# Substitutions in a minibinder against a ferritin/DPS domain-containing protein

The target, a ferritin/DPS domain-containing protein, has the sequence: MKNLIGLDKAKAEKLNEKLNELLANYQVFYQNLRGFHWNIKGKTFFELHAKFEEYYNDAVVKVDEIAERILTLEGEPLHTFSAYTSTSSLKEAKGISEGTKAVEIVVQNFSTLVALEREILSLAGEADDEGTVSLMSDYISETEKTLWMLNAYLK

The starting binder, 63 residues long, has the sequence: RELTPEEQERLEDAQAEYAKFAKLKEEYLERFGDKGVKMHLRWLERSLAEYEREIRKLEELAQ

This is the structural model for those sequences.
Amino acid sequence: MKNLIGLDKAKAEKLNEKLNELLANYQVFYQNLRGFHWNIKGKTFFELHAKFEEYYNDAVVKVDEIAERILTLEGEPLHTFSAYTSTSSLKEAKGISEGTKAVEIVVQNFSTLVALEREILSLAGEADDEGTVSLMSDYISETEKTLWMLNAYLK
Amino acid sequence: RELTPEEQERLEDAQAEYAKFAKLKEEYLERFGDKGVKMHLRWLERSLAEYEREIRKLEELAQ
């Protein structure tokens, strides 16, 4: 049985479950980045304060895009803090103010996000959901370049 | 006048960070050229400008 945009309903429901997982992870990531932005100290303050802000501004755009995709697939986006924390595999980062440690956590958070995005890419392909494939491909490509740069920064 | 020890440390730190970012920008452009993420190149350039301003400020104090 197909939905209004011509996709298999059962496959779209499974895809929406994974998209909600991604949404929850981005929300925890967003707040981790804001915490890093507020609390960062030391000689790396200038670059990292700005960088974490760039990342959380980017994350909020992606949160909205994922939520809108879930709605397009006739799902319901998760929309409570408790749903985000219980669904996310990313953990809240507490008491981090040292630059190297914050960047290491951001690298691990991006690695978790890109792994989930690859899983969603595969499911979207199986569902013939070219719209979700395109969205995940863009996120993955951007994150791969970000991870390269952050690892070079850490060296 | 001479910089205080604290001002001298700030100068040396800013010079080291500038060199780090100059190398990182060079590596980034070599790897990605015009196919990079504009946000990252902008960040590298802004960081270089911030450290250049810090260096210039401290050098003016030492005149």

The site is mostly helical and spans two stretches of the target. One, from Lys43 to Asp58, mixes charged side chains with the rings of Phe46 and Tyr55. The other, from Glu142 to Tyr153, includes a largely nonpolar patch formed by Trp148, Met149, Ala152 and Tyr153. The binder meets this surface with two helices joined by a loop.

All structures here are computer models, and their binding outcomes are predicted rather than measured. Each candidate is made from, and compared with, the best design so far, called the working design.

## Glu27Gly/Glu50Tyr

Predicted affinity increases with Glu27Gly/Glu50Tyr. On the binder's second helix, Glu50 has no stable partner, whereas tyrosine rests against target Phe46. Position 27, on the first helix, only grazes target Trp148 before and after. The new aromatic pairing is a plausible source of the gain, though the two effects cannot be separated. Both substitutions are kept.

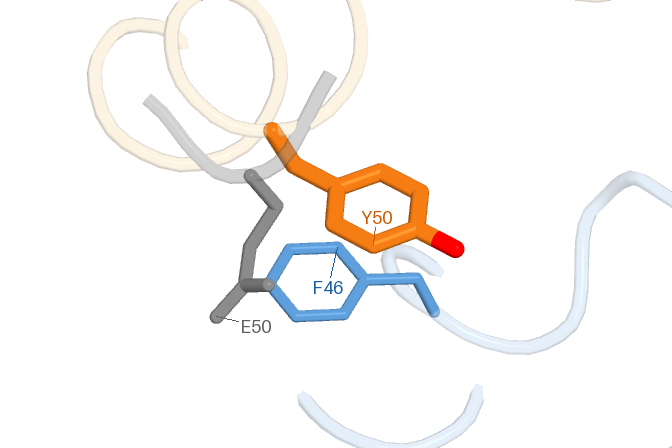
Glu50Tyr beside target Phe46, with the old side chain in gray, the new one in orange and the target residue in blue. Each close-up shows one of several predicted models, with close polar atoms joined by dashes; the description keeps to bonds found in a majority of the models.

## Leu44Met

Leu44Met is predicted to boost binding. Leucine at this second-helix position makes no lasting contact, but methionine reaches target Met149. Its longer, flexible side chain probably adds nonpolar contact where branched leucine falls short. The substitution joins the working design.

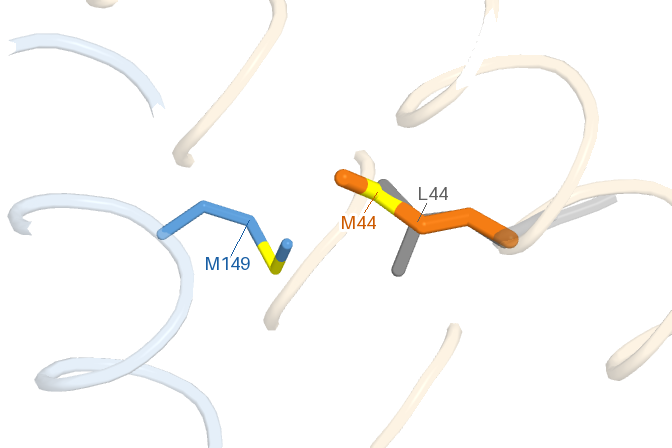
Leu44Met next to target Met149.

## Asp13Asn/His40Asp

Asp13Asn/His40Asp is predicted to stabilize the complex greatly. Binder His40, on the second helix, hydrogen-bonds to target Lys51 and Thr146. Aspartate forms a salt bridge with that lysine, keeps the threonine bond and adds one to target Tyr55. On the first helix, Asn13 settles against target Lys43, which Asp13 hardly reaches. Charge pairing at position 40 is a likely contributor, although either substitution may help, and both are carried forward.

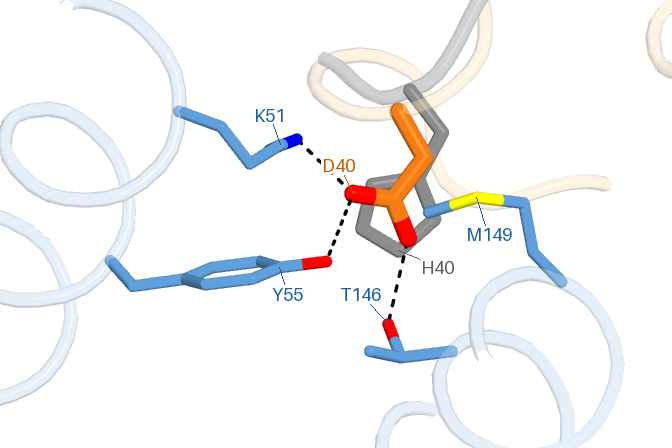
His40Asp among target Lys51, Tyr55, Thr146 and Met149.

## Glu9Asp/Arg46Lys

With Glu9Asp/Arg46Lys, predicted affinity is essentially unchanged. The shorter acid at binder position 9 still pairs with target Lys43. Binder Lys46 gives up the arginine's salt bridge to target Glu54 and merely brushes target Phe46, which suggests that this bridge contributes little. Neither substitution is adopted.

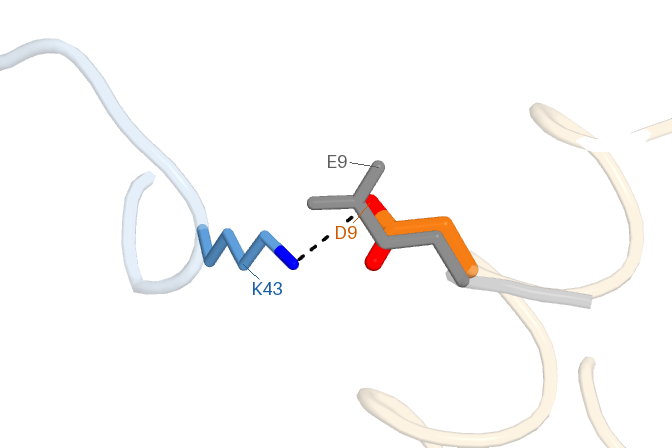
Glu9Asp with target Lys43.

## Lys35Trp/Val37Gln/Tyr50Met

Lys35Trp/Val37Gln/Tyr50Met is predicted to diminish binding. In the binder's loop, position 35 keeps its backbone hydrogen bond to target Lys145, while Gln37 trades valine's contact with target Glu142 for a hydrogen bond to Thr146. Binder Met50 still meets target Phe46, but without a ring. Elsewhere, binder Asp40 loses its bond to target Tyr55, and binder Leu24 and Met39 part from target Met149 and Asp58, respectively. These losses may outweigh the new bond, and the candidate is set aside.

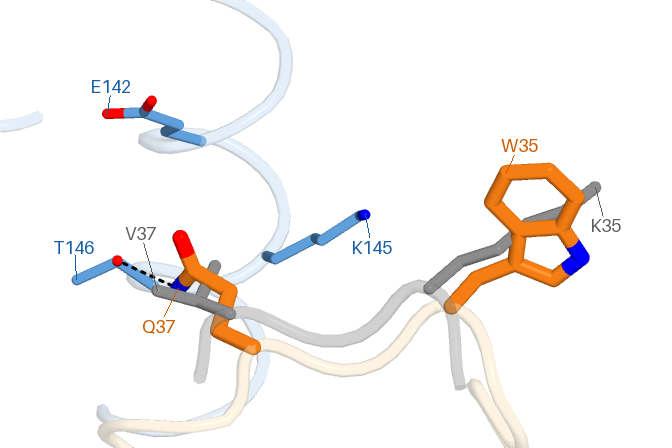
Val37Gln and Lys35Trp near target Glu142, Lys145 and Thr146.

## Phe32Trp/Lys35Asp/Trp43Leu

Predicted affinity decreases sharply with Phe32Trp/Lys35Asp/Trp43Leu. The binder cannot be placed reliably, so its new contacts are unknown. In the working design, which is retained, binder Trp43 lies against target Glu47, Lys51, Met149 and Tyr153 and hydrogen-bonds to the Glu47 backbone. Leucine has neither that breadth nor a side-chain donor, although the other substitutions, both beside target Lys145, may share responsibility.

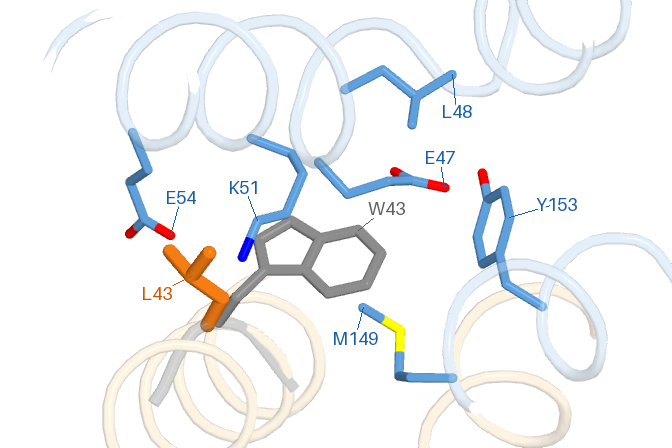
Trp43Leu laid onto the earlier design's pose, near target Glu47, Lys51, Met149 and Tyr153.

## Leu11Tyr/Glu60Ala

Leu11Tyr/Glu60Ala leaves predicted binding about where it is. These binder positions, one on each helix, have no consistent contact with the target before or after, which fits the neutral result. The working design stays the same.

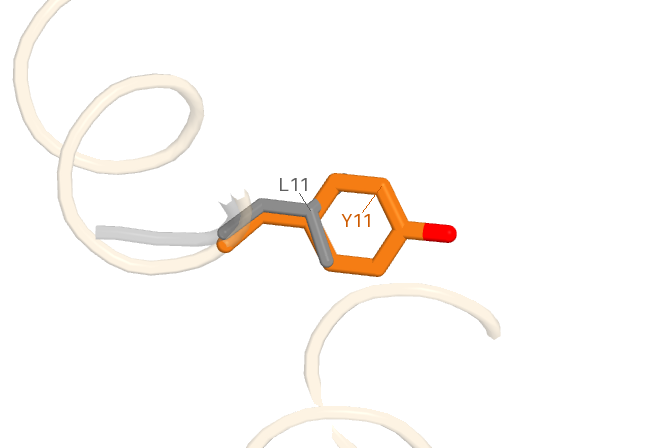
Leu11Tyr, with no target residue near enough to be drawn.

## Lys20Gly/Leu24Phe

Lys20Gly/Leu24Phe is predicted to destabilize the complex severely. Binder Lys20 lies along target Tyr153 and hydrogen-bonds to its backbone, while glycine does neither. Phe24 keeps leucine's target partners, Met149, Ala152 and Tyr153, but binder Asn13, Phe21 and Tyr28 each lose contact with a target residue. Flexible glycine or the bulkier ring may unsettle the first helix. A new salt bridge from binder Arg42 to target Glu54 does not compensate, and the pair is dropped.

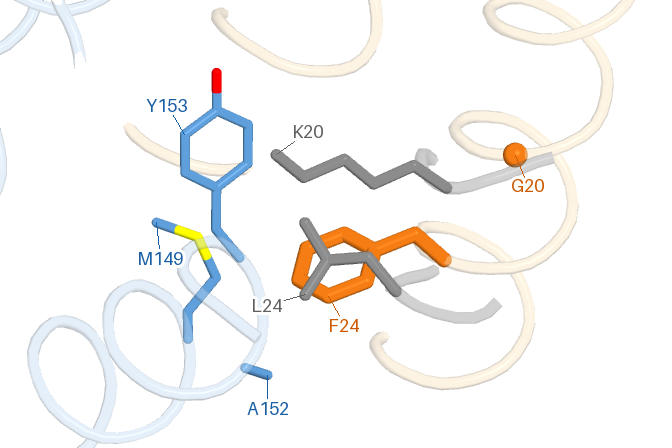
Leu24Phe and Lys20Gly facing target Met149, Ala152 and Tyr153.

## Met39Tyr

Predicted affinity decreases with Met39Tyr. Either side chain at this second-helix position touches target Tyr55 and Asp58, so the contacts do not explain the difference. Methionine stays.

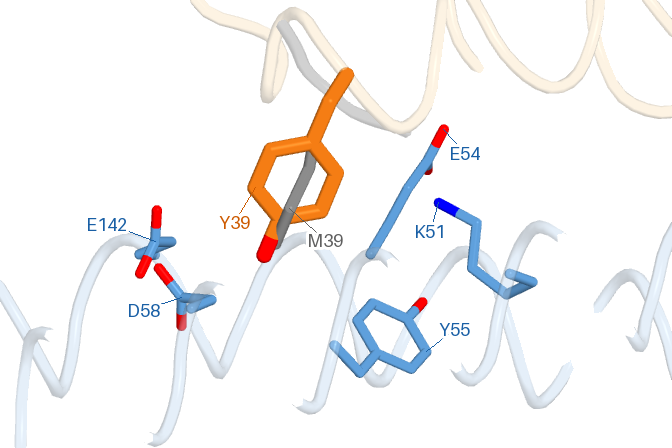
Met39Tyr with target Glu54, Tyr55, Asp58 and their neighbors.

## Gly27Phe/Phe32Tyr

The Gly27Phe/Phe32Tyr pair is predicted to diminish binding. Binder Phe27, despite its size, only skims target Trp148, and Tyr32 sits against target Lys145 and Trp148 as phenylalanine does. The contacts reveal no clear cause, and neither substitution is kept.

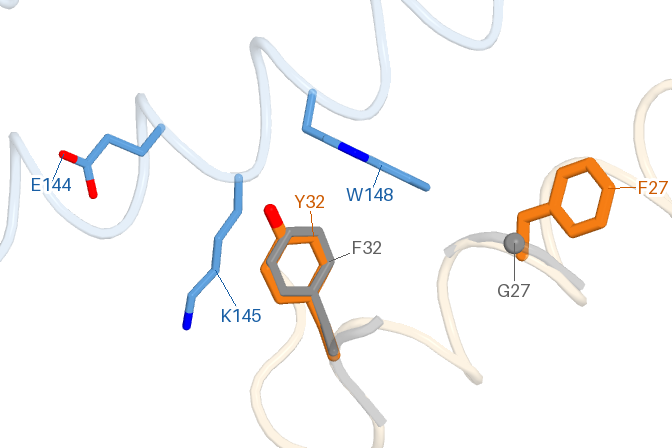
Phe32Tyr and Gly27Phe around target Glu144, Lys145 and Trp148.

## Leu24Gln/Phe32His

A large decrease in predicted affinity follows Leu24Gln/Phe32His, and the modelled arrangement is too uncertain to read. Beforehand, binder Leu24 covers target Met149, Ala152 and Tyr153, while Phe32 meets target Lys145 and Trp148. Making both more polar probably spoils the match to this patch, since polar groups are costly to bury without partners. The candidate is discarded.

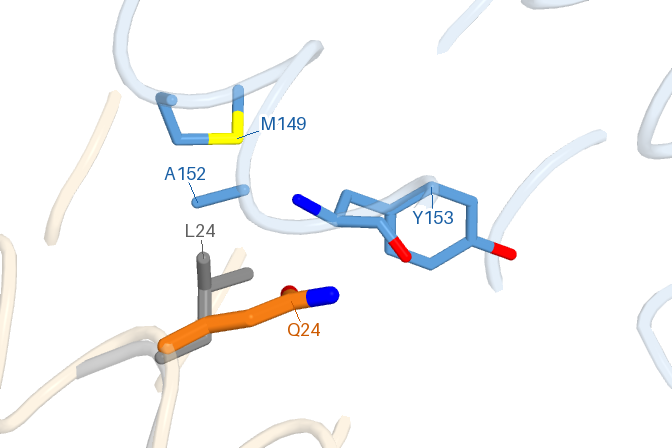
Leu24Gln superimposed on the earlier design's pose, by target Met149, Ala152 and Tyr153.

## Asp40Ser

Asp40Ser is predicted to diminish binding greatly. Short, neutral serine loses the salt bridge to target Lys51 and the hydrogen bonds to Tyr55 and Thr146. Binder Met44 also separates from target Met149. Because the substitution comes alone, it isolates position 40 and suggests that the carboxylate anchors this region. The working design keeps aspartate.

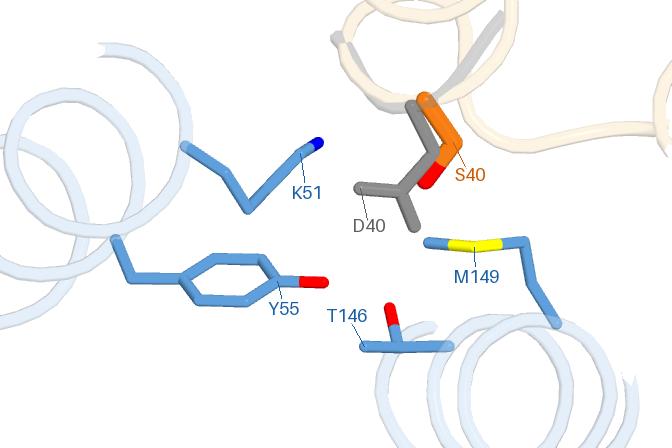
Asp40Ser opposite target Lys51, Tyr55, Thr146 and Met149.

## Arg31Gln/Asp40Glu/Ser47Thr

With Arg31Gln/Asp40Glu/Ser47Thr, predicted affinity increases. Binder Glu40 preserves aspartate's salt bridge and hydrogen bonds and, being a methylene longer, also fits against target Tyr55 and Thr146. Binder Thr47 contacts target Glu47 more fully than serine does, while Gln31 stays on target Trp148. Binder Met39 additionally reaches target Glu54. Closer packing may explain the gain, but no single substitution can be credited. All three enter the working design.

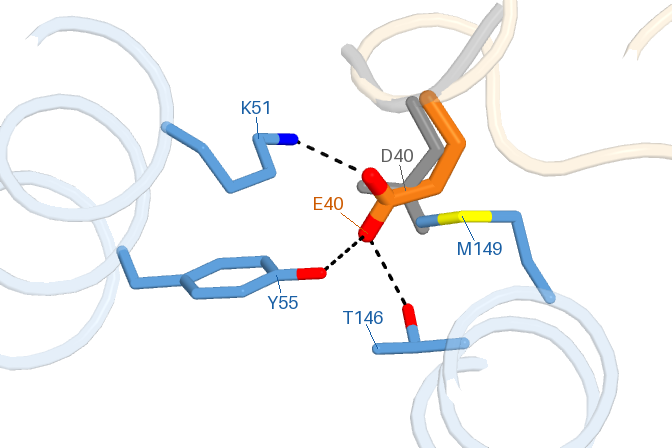
Asp40Glu amid target Lys51, Tyr55, Thr146 and Met149.

## Tyr28Ser

Tyr28Ser is predicted to destabilize the complex markedly. The first-helix tyrosine lies across target Trp148 and Met149, which serine scarcely reaches. Binder Glu40 also loses its packing against target Thr146, as does Met44 against target Met149. The ring therefore seems both to cover the nonpolar patch and to support its neighbors, and it is retained.

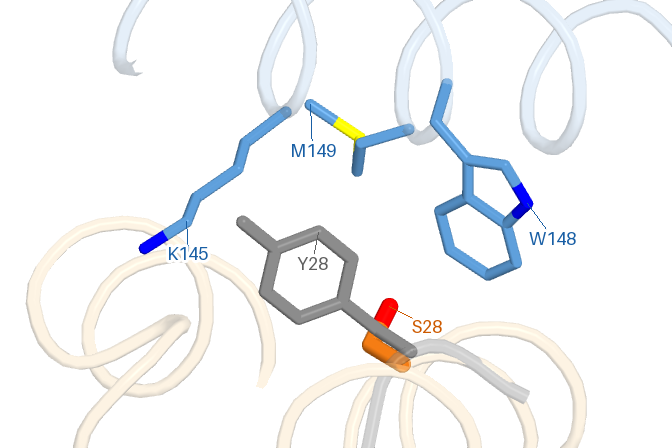
Tyr28Ser beside target Lys145, Trp148 and Met149.

## Val37Ser/Trp43Tyr

Val37Ser/Trp43Tyr brings a steep decrease in predicted affinity. Binder Tyr43 keeps the hydrogen bond to the backbone of target Glu47 and most of tryptophan's contacts, but misses target Tyr153. In the loop, Ser37 leaves target Glu142 and only grazes Lys145. Reduced coverage at either position could be responsible, and the pair is not adopted.

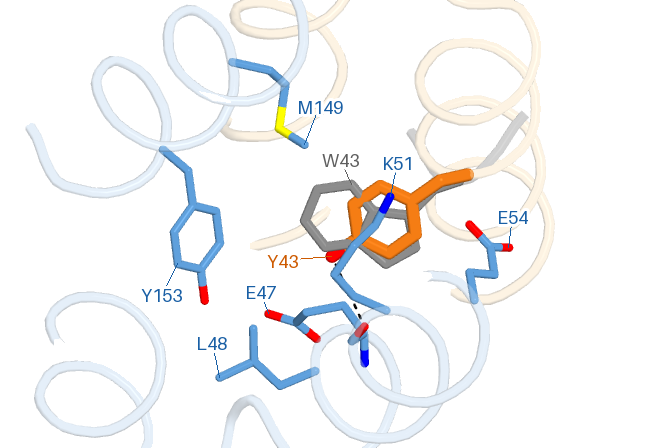
Trp43Tyr near target Glu47, Lys51, Met149 and Tyr153.

## Lys20Glu/Met44Glu

Lys20Glu/Met44Glu is predicted to diminish binding drastically, and no dependable model of the complex emerges. Glutamate at binder position 20 cannot replace lysine as a donor to the backbone of target Tyr153. At position 44, it would put a charge against nonpolar target Met149. Either mismatch could contribute, and the working design stands.

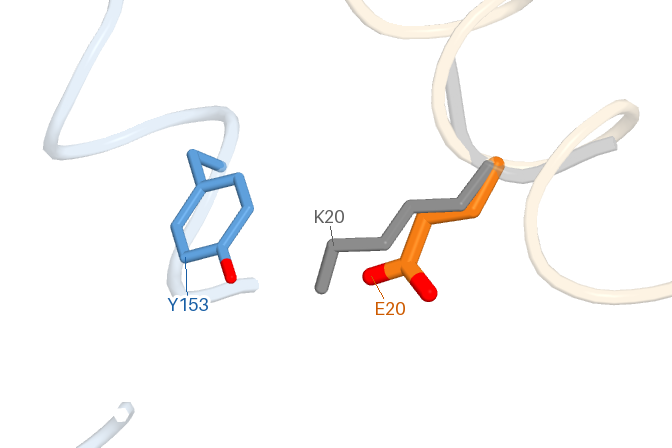
Lys20Glu placed on the earlier design's pose, next to target Tyr153.

## Lys20Arg/Phe21Leu

Predicted affinity decreases greatly with Lys20Arg/Phe21Leu. Binder Arg20 forms a salt bridge with target Glu47 instead of engaging Tyr153. Leu21 keeps phenylalanine's contact with target Glu47 but likewise loses Tyr153, and binder Tyr51 no longer packs against that glutamate. The new charge pair appears a poor exchange for the hold on the target's tyrosine. The candidate is rejected.

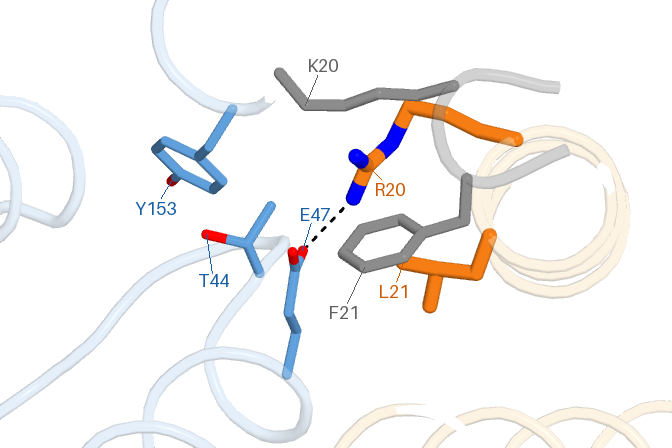
Lys20Arg and Phe21Leu with target Thr44, Glu47 and Tyr153.

## Glu9Val/Phe32Leu

Glu9Val/Phe32Leu is predicted to destabilize the complex substantially. Binder Val9 forfeits the salt bridge to target Lys43, and Leu32 retains target Lys145 but loses Trp148. Binder Glu40 also sits less closely on target Thr146. With losses at both ends of the first helix, the cost cannot be assigned to either substitution, and neither is kept.

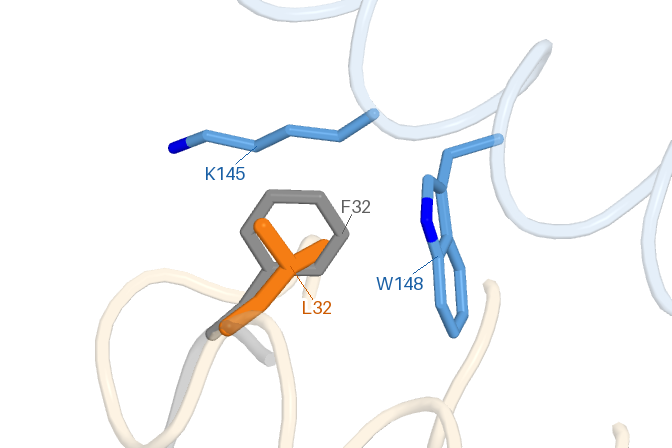
Phe32Leu alongside target Lys145 and Trp148.

## Lys35Trp

On its own, Lys35Trp is predicted to diminish binding. The binder loop's backbone hydrogen bond to target Lys145 persists, leaving the decline unexplained. The result suggests that this substitution also contributes to the decrease with Lys35Trp/Val37Gln/Tyr50Met. Lysine remains.

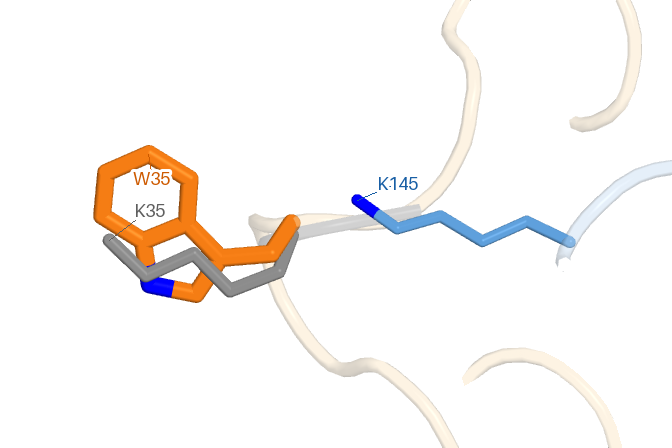
Lys35Trp by target Lys145.

## The final design and what the predictions favor

The best design combines Asp13Asn/Glu27Gly/Arg31Gln/His40Glu/Leu44Met/Ser47Thr/Glu50Tyr. Its interface is modelled with confidence, and its predicted affinity is far above that of the starting binder.

Its sequence is: RELTPEEQERLENAQAEYAKFAKLKEGYLEQFGDKGVKMELRWMERTLAYYEREIRKLEELAQ

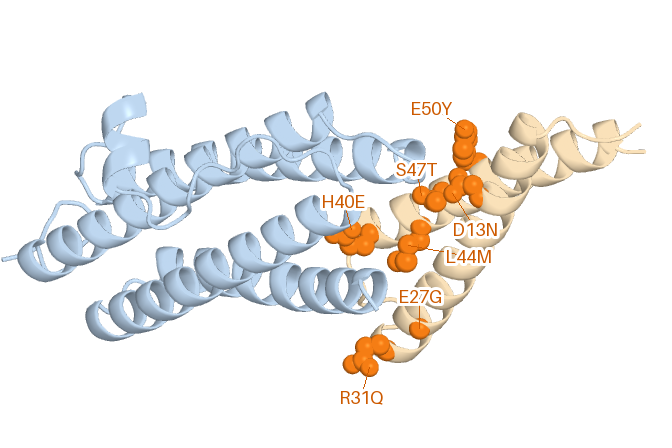
The whole final complex, with the target in pale blue, the binder in pale orange and side chains that differ from the start as orange spheres.

The predictions favor an acid at binder position 40, where it can pair with target Lys51 and hydrogen-bond to Tyr55 and Thr146. Aspartate and glutamate both do this, with glutamate packing more extensively.

They also favor nonpolar and aromatic cover for the target patch from Trp148 to Tyr153, supplied by binder Phe21, Leu24, Tyr28, Phe32, Trp43 and Met44, with Lys20 bonding to the backbone of target Tyr153. Single substitutions support Tyr28 and Met44 directly, while evidence for the rest comes from combinations. At the binder's edges, Met39 and Lys35 are preferred to the aromatics tried there. Also seen only in combinations, Val37, a ring at position 50 against target Phe46 and an acid at position 9 facing target Lys43 accompany higher predicted affinity.

The changes to avoid, by these predictions, are shrinking binder positions 28 or 40 to serine, replacing the nonpolar cover with polar or charged side chains, and giving up contact with target Trp148 or Tyr153, even in return for a salt bridge elsewhere.